Student: The target is a DUF1934 family protein: MNNKIKFKSVFTTLHDNKQQIIQFDAPLTIEEYPEEGFKQLIFNEPKLNQKNIIELYDNKAIFYTDNTTVELLQEGFGDVTINLTVPNNPNPIVMNWFTKVQEFTVSSNYLNFKYQMYSDKDTEAHTEFDLQIEIYQTEAN

The starting nanobody, numbered sequentially, is: QVQLVESGGGLVQVGGSLRLSCVVSGSGVVIPLIGWYRQAPGKRREMVADITYNGRANYAGSVKGRFTISRDNAKKTSYLQMNNVKPEDTGVYYCRLRTIGGYWGQGTQVTVSS

Folding the sequences together gives this model.
Amino acid sequence: MNNKIKFKSVFTTLHDNKQQIIQFDAPLTIEEYPEEGFKQLIFNEPKLNQKNIIELYDNKAIFYTDNTTVELLQEGFGDVTINLTVPNNPNPIVMNWFTKVQEFTVSSNYLNFKYQMYSDKDTEAHTEFDLQIEIYQTEAN
Amino acid sequence: QVQLVESGGGLVQVGGSLRLSCVVSGSGVVIPLIGWYRQAPGKRREMVADITYNGRANYAGSVKGRFTISRDNAKKTSYLQMNNVKPEDTGVYYCRLRTIGGYWGQGTQVTVSS
Repeated sequence: MNNKIKFKSVFTTLHDNKQQIIQFDAPLTIEEYPEEGFKQLIFNEPKLNQKNIIELYDNKAIFYTDNTTVELLQEGFGDVTINLTVPNNPNPIVMNWFTKVQEFTVSSNYLNFKYQMYSDKDTEAHTEFDLQIEIYQTEAN
Repeated sequence: QVQLVESGGGLVQVGGSLRLSCVVSGSGVVIPLIGWYRQAPGKRREMVADITYNGRANYAGSVKGRFTISRDNAKKTSYLQMNNVKPEDTGVYYCRLRTIGGYWGQGTQVTVSS
């Protein structure tokens, strides 16, 4: 049995309501950490071949890439850390944003997160995301 | 190469205080989220506290009000201040860097004696 992820993110810049869609299927590795209370969904985004890890809890999810950490909390603001490498600067620039979740669904084979991203918690949201994830299996032939 | 080193463990009397440190090393490393976990003899490892880059802290119910997590981003260090310690706080304390690499320290022993 080969696990696969179907990933679809629709995100809208709220200033001008421009919308973008990222959608792909990829091979998926699932790692269980029952004593720590989470599992990890591990896959590569195929265009950039960028490793992604989604760390899933019942009431939160944390998304990791090489240069980002995105926290989605079922309640309250989550933290976002983005590291930018700048040419001729040995120290990365750290950007800190925030998330606010509007919809949080976690099941065995389906995830849905609707959330907003903020550069400042006291201002209007910058971007809105609708993320749908399906976990499915294919037979090895 | 990322390494995490805990220190500051030892023997402490009930009601006493102890401060643990976790130093993260590695060229260009950033610490978005770091946590402290503990494992008592015969028990599973449990989360004690974690803290985001911006300083937002979360605590397990069993330590809330007694322990304080903090961080110094310039020193790449997290601290766990343990006050009013109880016998059930005895265990090995680990830090965990919560990034795509998923790094753990080797642990530091805390023993609470009456």

Tutor: All structures and binding effects here are computed, not measured.

Student: What does Asn54Leu, in the binder's CDR2, do?

Tutor: It is predicted to strengthen binding greatly, and this design becomes the template, the best so far and the basis for further replacements. Asn54 contacts target Asn96, whereas leucine also reaches target Phe98, whose ring probably favors a nonpolar neighbor. Binder Tyr53 gains contact with target Thr81.

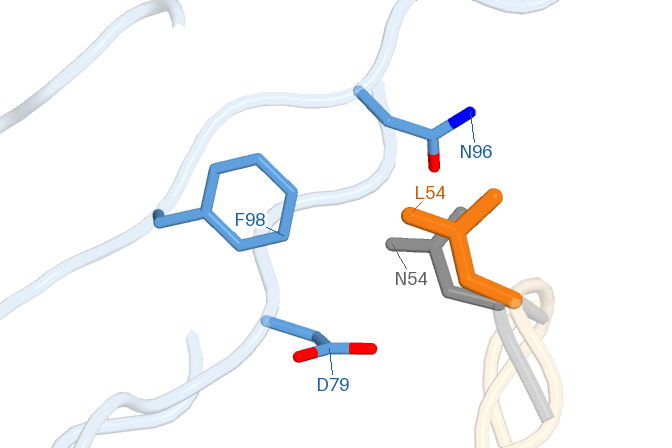
Asn54Leu, with the old side chain gray, the new one orange, and target Asp79, Asn96 and Phe98 blue. The close-ups each come from a single predicted structure, whose polar contacts are dashed; the description keeps to bonds found in a majority of the models.

Student: And Gly28Leu in CDR1 with Ile100Tyr in CDR3?

Tutor: The modelled interaction gets much weaker, with no reliable placement of the binder. In the template, Gly28 grazes target Asn83 and Pro90, and Ile100 rests against target Lys51, Ile53, Tyr64 and Thr65. Either larger side chain might fit poorly.

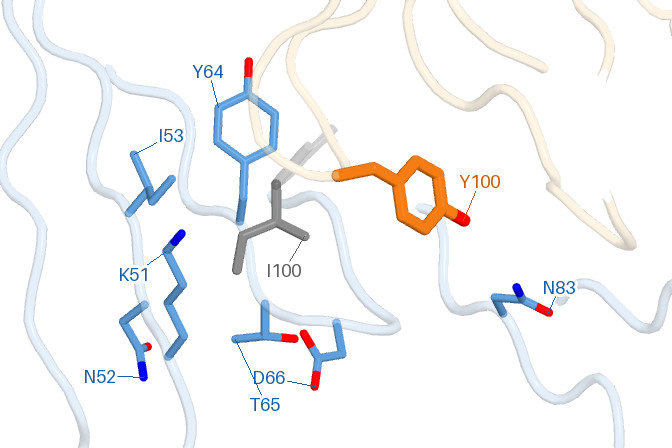
Ile100Tyr overlaid on the earlier pose, near target Lys51, Ile53 and Tyr64.

Student: What about Pro32Asn in CDR1?

Tutor: Predicted binding weakens. Asparagine keeps proline's contacts with target Thr69 and Thr81 and adds hydrogen bonds to target Thr69 and Asn83, but binder Arg96 loses its salt bridge to target Glu55. Proline's rigidity may matter more than extra hydrogen bonds.

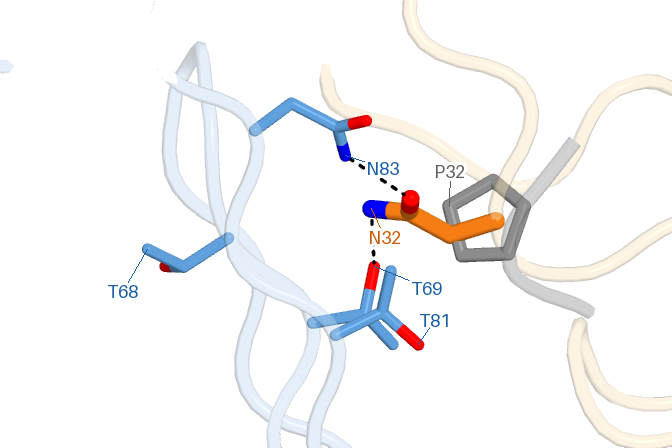
Pro32Asn beside target Thr69, Thr81 and Asn83.

Student: Suppose Pro32Asn comes with Ile100Glu?

Tutor: The pair is predicted to weaken binding greatly. Proline's ring and isoleucine's nonpolar surface both go, and no dependable complex emerges. Since Pro32Asn alone costs less, glutamate seems to add harm in this setting.

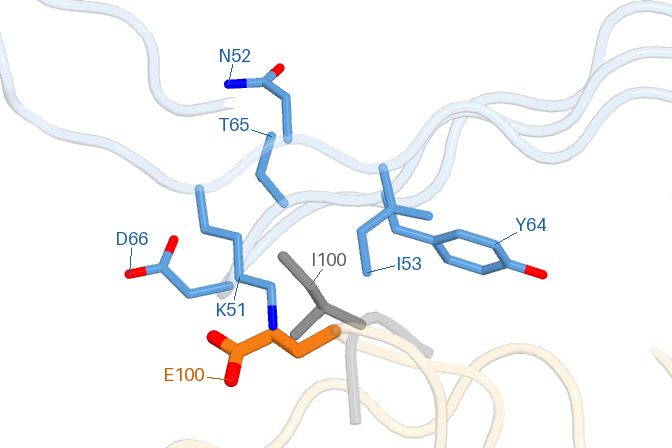
Ile100Glu near target Lys51, Ile53, Tyr64 and Asp66.

Student: How do Tyr53Ser in CDR2 and Arg98Trp in CDR3 fare?

Tutor: The modelled interaction gets stronger, and both enter the template. Serine trades tyrosine's contacts with target Thr81 and Val94 for a hydrogen bond to target Asn96. Tryptophan replaces arginine's salt bridge to target Glu55 with a hydrogen bond, still bonding to target Tyr57 and leaning on target Tyr64. Binder Arg96 now bonds to that Tyr57 too. Removing a positive charge near target Lys60 may help, though neither replacement is tested alone.

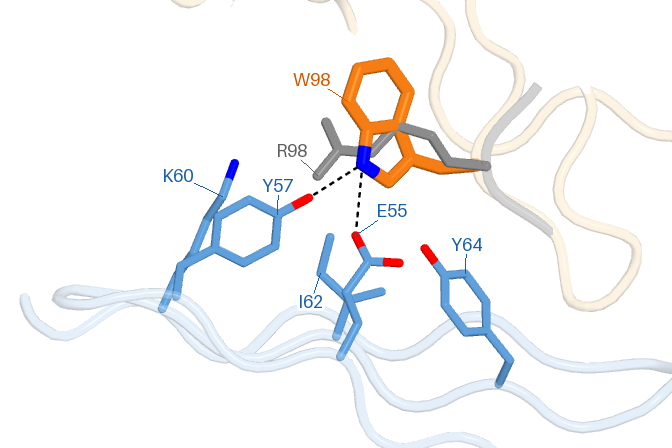
Arg98Trp among target Glu55, Tyr57, Lys60 and Tyr64.

Student: What follows from Thr52Trp, Ser53Tyr and Arg56Val, all in CDR2?

Tutor: Predicted binding is much weaker, and the binder's position becomes uncertain. In the template, Thr52 and Ser53 hydrogen-bond to target Asp79 and Asn96 respectively, while Arg56 forms salt bridges with target Glu71 and Asp79. Depriving that acidic patch of its partners is a plausible cause.

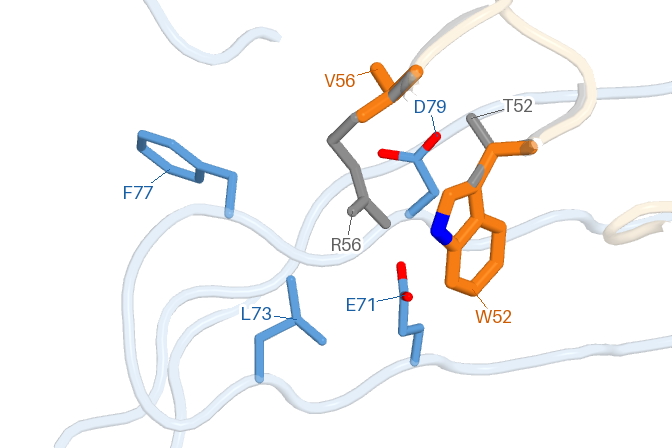
Thr52Trp and Arg56Val overlaid on the earlier pose, near target Glu71 and Asp79.

Student: And Gly28Thr with Pro32Ile?

Tutor: The modelled interaction weakens sharply, leaving no trustworthy arrangement. Template Gly28 only skims target Pro90 and Pro92, while Pro32 sits against target Thr69 and Thr81. Replacing glycine and proline with branched residues may distort CDR1.

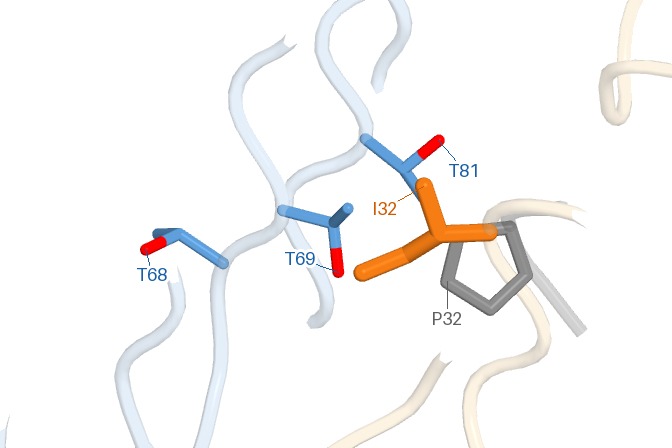
Pro32Ile overlaid on the earlier pose, beside target Thr68, Thr69 and Thr81.

Student: What about Ser53Tyr with Thr99Asn and Ile100Glu in CDR3?

Tutor: This round is predicted to strengthen binding, and all three join the template. Tyr53 gives up serine's bond to target Asn96 and regains target Thr81 and Val94. Position 99 still only brushes target Tyr64, and Glu100 has just faint contact with target Ile53 and Tyr64, where isoleucine sits snugly. Binder Gly101 gains a backbone hydrogen bond to target Gln40. Glutamate is thus tolerated in this setting, but the credit cannot be divided.

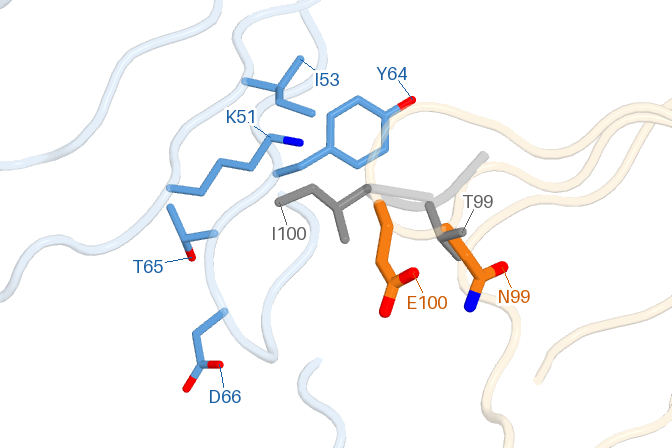
Ile100Glu and Thr99Asn near target Lys51, Ile53 and Tyr64.

Student: How about Leu33Lys in CDR1 with Glu100Leu and Gly101Glu in CDR3?

Tutor: Expected binding weakens greatly, and no credible complex remains. Template Leu33 lightly touches target Ile62 and Glu71, and Glu100 makes little contact. The new charges may be poorly accommodated, or replacing Gly101 may disrupt its bond to target Gln40.

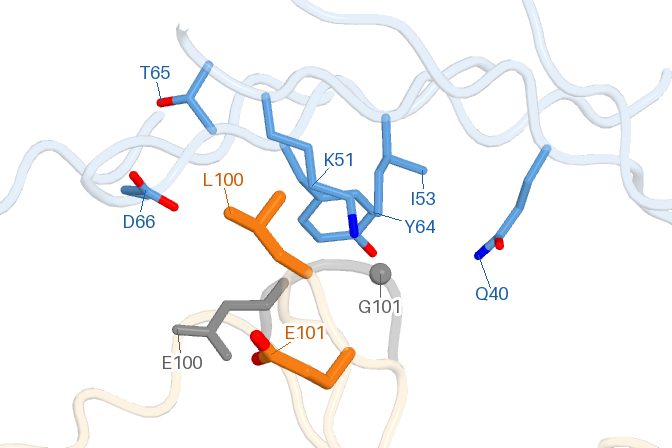
Glu100Leu and Gly101Glu near target Gln40, Lys51 and Ile53.

Student: What do Val30Thr and Pro32Ala do in CDR1?

Tutor: They make the modelled interaction much weaker. Threonine keeps valine's contacts with target Asn83 and Val94, while alanine retains target Thr81 but loses Thr69. The hydrogen bonds from binder Trp98 to target Tyr57 and binder Gly101 to target Gln40 also vanish, suggesting that CDR1 influences how CDR3 sits.

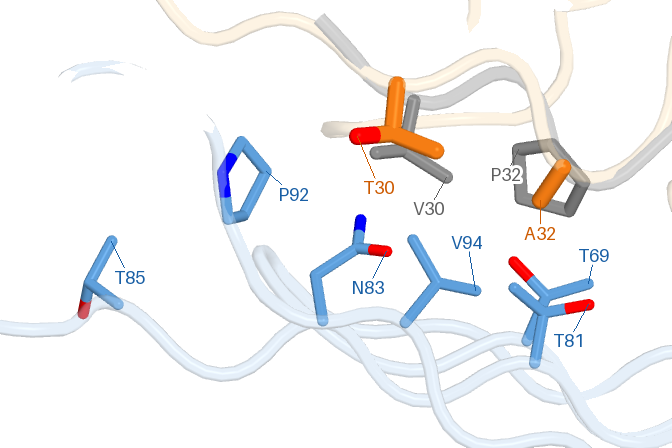
Val30Thr and Pro32Ala near target Thr69, Thr81, Asn83 and Val94.

Student: And Gly101Leu alone?

Tutor: It is predicted to weaken binding greatly. Leucine loses the backbone bond to target Gln40 and finds no lasting contact. Binder Arg96 loses its bond to target Tyr57, although binder Val30 gains target Pro92. Glycine probably permits a backbone shape that larger residues resist.

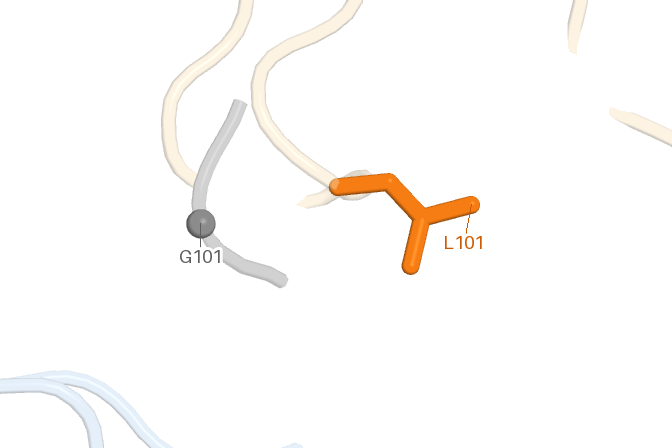
Gly101Leu, with the old binder overlaid on the new pose and no target residue close enough to draw.

Student: What about Ser27Leu and Gly28Trp in CDR1, plus Gly101Trp?

Tutor: The computed interaction gets much weaker. Leu27 loses serine's light touch on target Pro90, while Trp28 lies along target Pro87 to Pro90, a loop that glycine only grazes. Trp101 loses the bond to target Gln40, and Trp98 its bond to target Tyr57. Binder Glu100 gains a backbone bond to target Lys51 but meets the like-charged target Asp66. These costs apparently outweigh the added contacts.

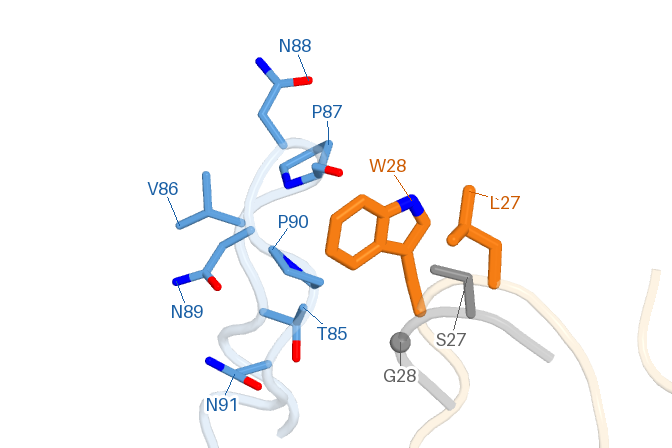
Gly28Trp and Ser27Leu beside target Pro87, Asn88, Asn89 and Pro90.

Student: How does Leu33Tyr with Leu54Phe fare?

Tutor: Predicted binding is far weaker. Tyr33 turns marginal contacts into close ones with target Ile62 and Glu71, hydrogen-bonding to the latter, and reaches target Thr69. Phe54 keeps target Asn96 but leaves Phe98 for target Thr81, Val94 and Met95. Binder Trp98 switches a hydrogen bond from target Tyr57 to Tyr64 and loses target Ile62.

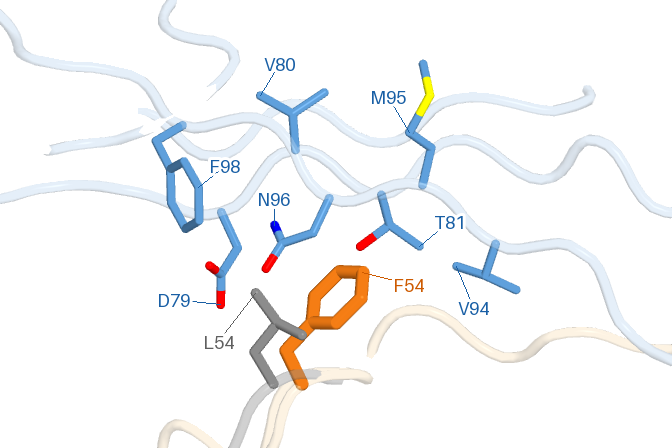
Leu54Phe near target Thr81, Val94, Met95, Asn96 and Phe98.

Student: And Leu54Phe by itself?

Tutor: The modelled interaction again gets much weaker, so this replacement suffices for a large loss. The ring makes the same move away from target Phe98, binder Trp98 again switches partners, and binder Tyr53 loses target Thr81. Leucine's shape seems to matter, beyond its being nonpolar.

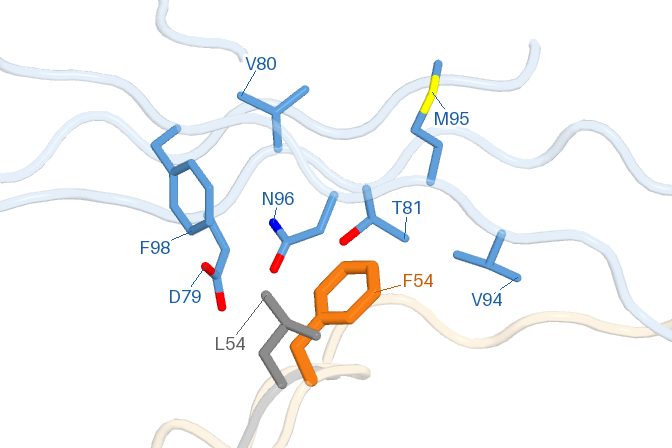
Leu54Phe beside target Thr81, Val94 and Phe98.

Student: What happens with Thr52Trp, Trp98Lys and Gly101Asn?

Tutor: They are predicted to weaken binding, and the binder shifts. Trp52 spreads over target Ile62, Thr69, Glu71 and Asp79 without threonine's hydrogen bond. Lys98 keeps only target Tyr64, and Asn101 exchanges the bond to target Gln40 for a glancing contact with target Lys51. Despite some new contacts elsewhere, salt bridges from binder Arg45 and Asp50 to target Glu36 and Lys60, respectively, break, which may contribute.

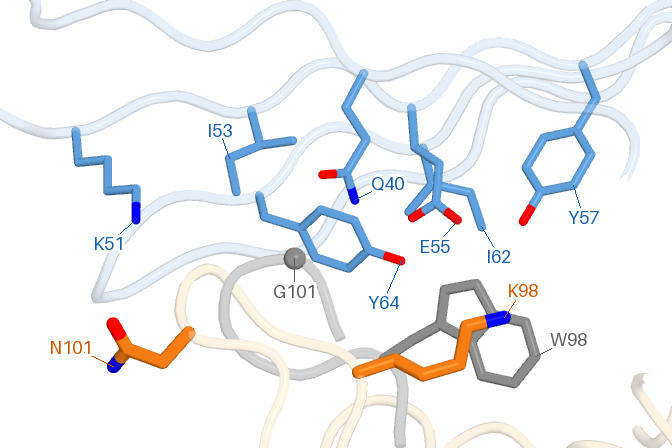
Trp98Lys and Gly101Asn near target Gln40, Lys51, Glu55 and Tyr64.

Student: And Thr52Ala with Leu54Phe?

Tutor: Expected binding weakens greatly. Alanine still touches target Asp79 but lacks the hydroxyl that bonds to it, and Phe54 again misses target Phe98. Because Leu54Phe alone is so costly, alanine's share is unclear.

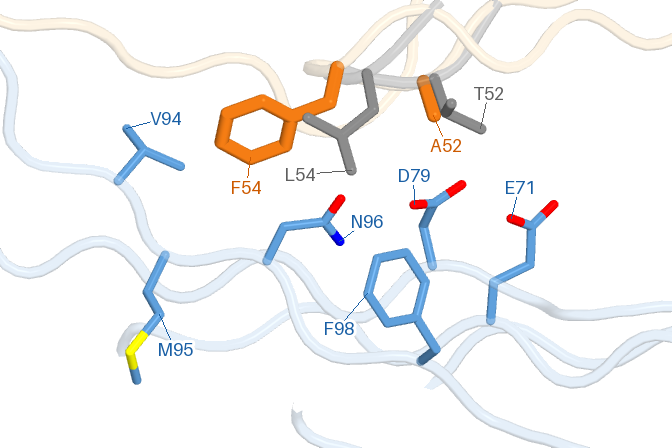
Leu54Phe and Thr52Ala near target Asp79, Asn96 and Phe98.

Student: What does Val30Met do?

Tutor: The modelled interaction gets much weaker. Methionine keeps target Asn83 but swaps target Val94 for Thr81. Binder Arg96 and Trp98 lose their bonds to target Tyr57, as does binder Gly101 to target Gln40. The longer side chain may unsettle the wider interface.

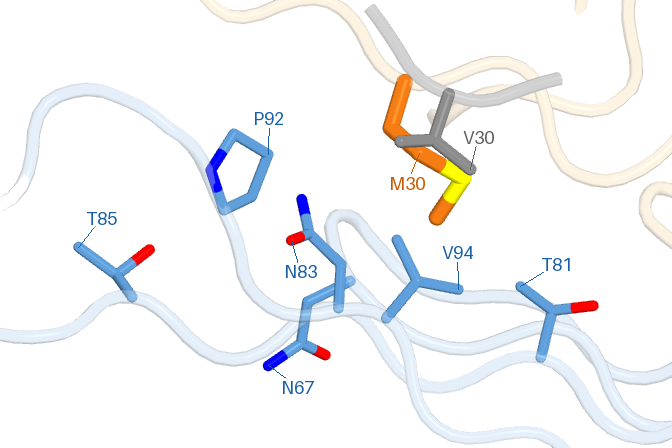
Val30Met among target Thr81, Asn83 and Val94.

Student: Which design is best overall?

Tutor: The template from round eight, predicted to bind much more strongly than the start. It carries Asn54Leu, Arg98Trp, Thr99Asn and Ile100Glu, with Tyr53 restored: QVQLVESGGGLVQVGGSLRLSCVVSGSGVVIPLIGWYRQAPGKRREMVADITYLGRANYAGSVKGRFTISRDNAKKTSYLQMNNVKPEDTGVYYCRLWNEGGYWGQGTQVTVSS

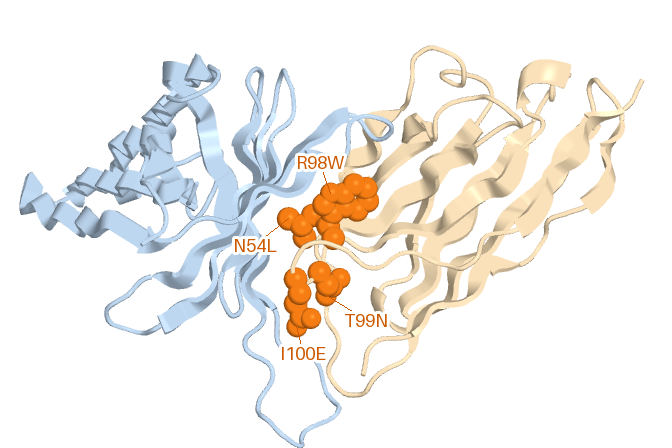
The final complex, with the target pale blue, the binder pale orange and side chains differing from the start as orange spheres.

Student: So what does this target want from a binder?

Tutor: The predictions favor closely fitted side chains against the target's strands: Val30 on target Asn83 and Val94, Pro32 on target Thr69 and Thr81, Tyr53 on target Thr81 and Val94, and Leu54 reaching target Phe98. In CDR3, they favor a design with Trp98 combining aromatic contact with hydrogen bonds to target Glu55 and Tyr57, and Gly101 offering its backbone to target Gln40.

Polar partners complete the modelled interface, though none is tested alone: Thr52 for target Asp79, Arg56 for target Glu71 and Asp79, Arg96 for target Glu55, Arg45 for target Glu36, and Asp50 for target Lys60.

The predictions most clearly disfavor methionine at binder position 30, asparagine at 32, phenylalanine at 54 and bulk at 101. Added local contact tends not to pay when hydrogen bonds or salt bridges break elsewhere.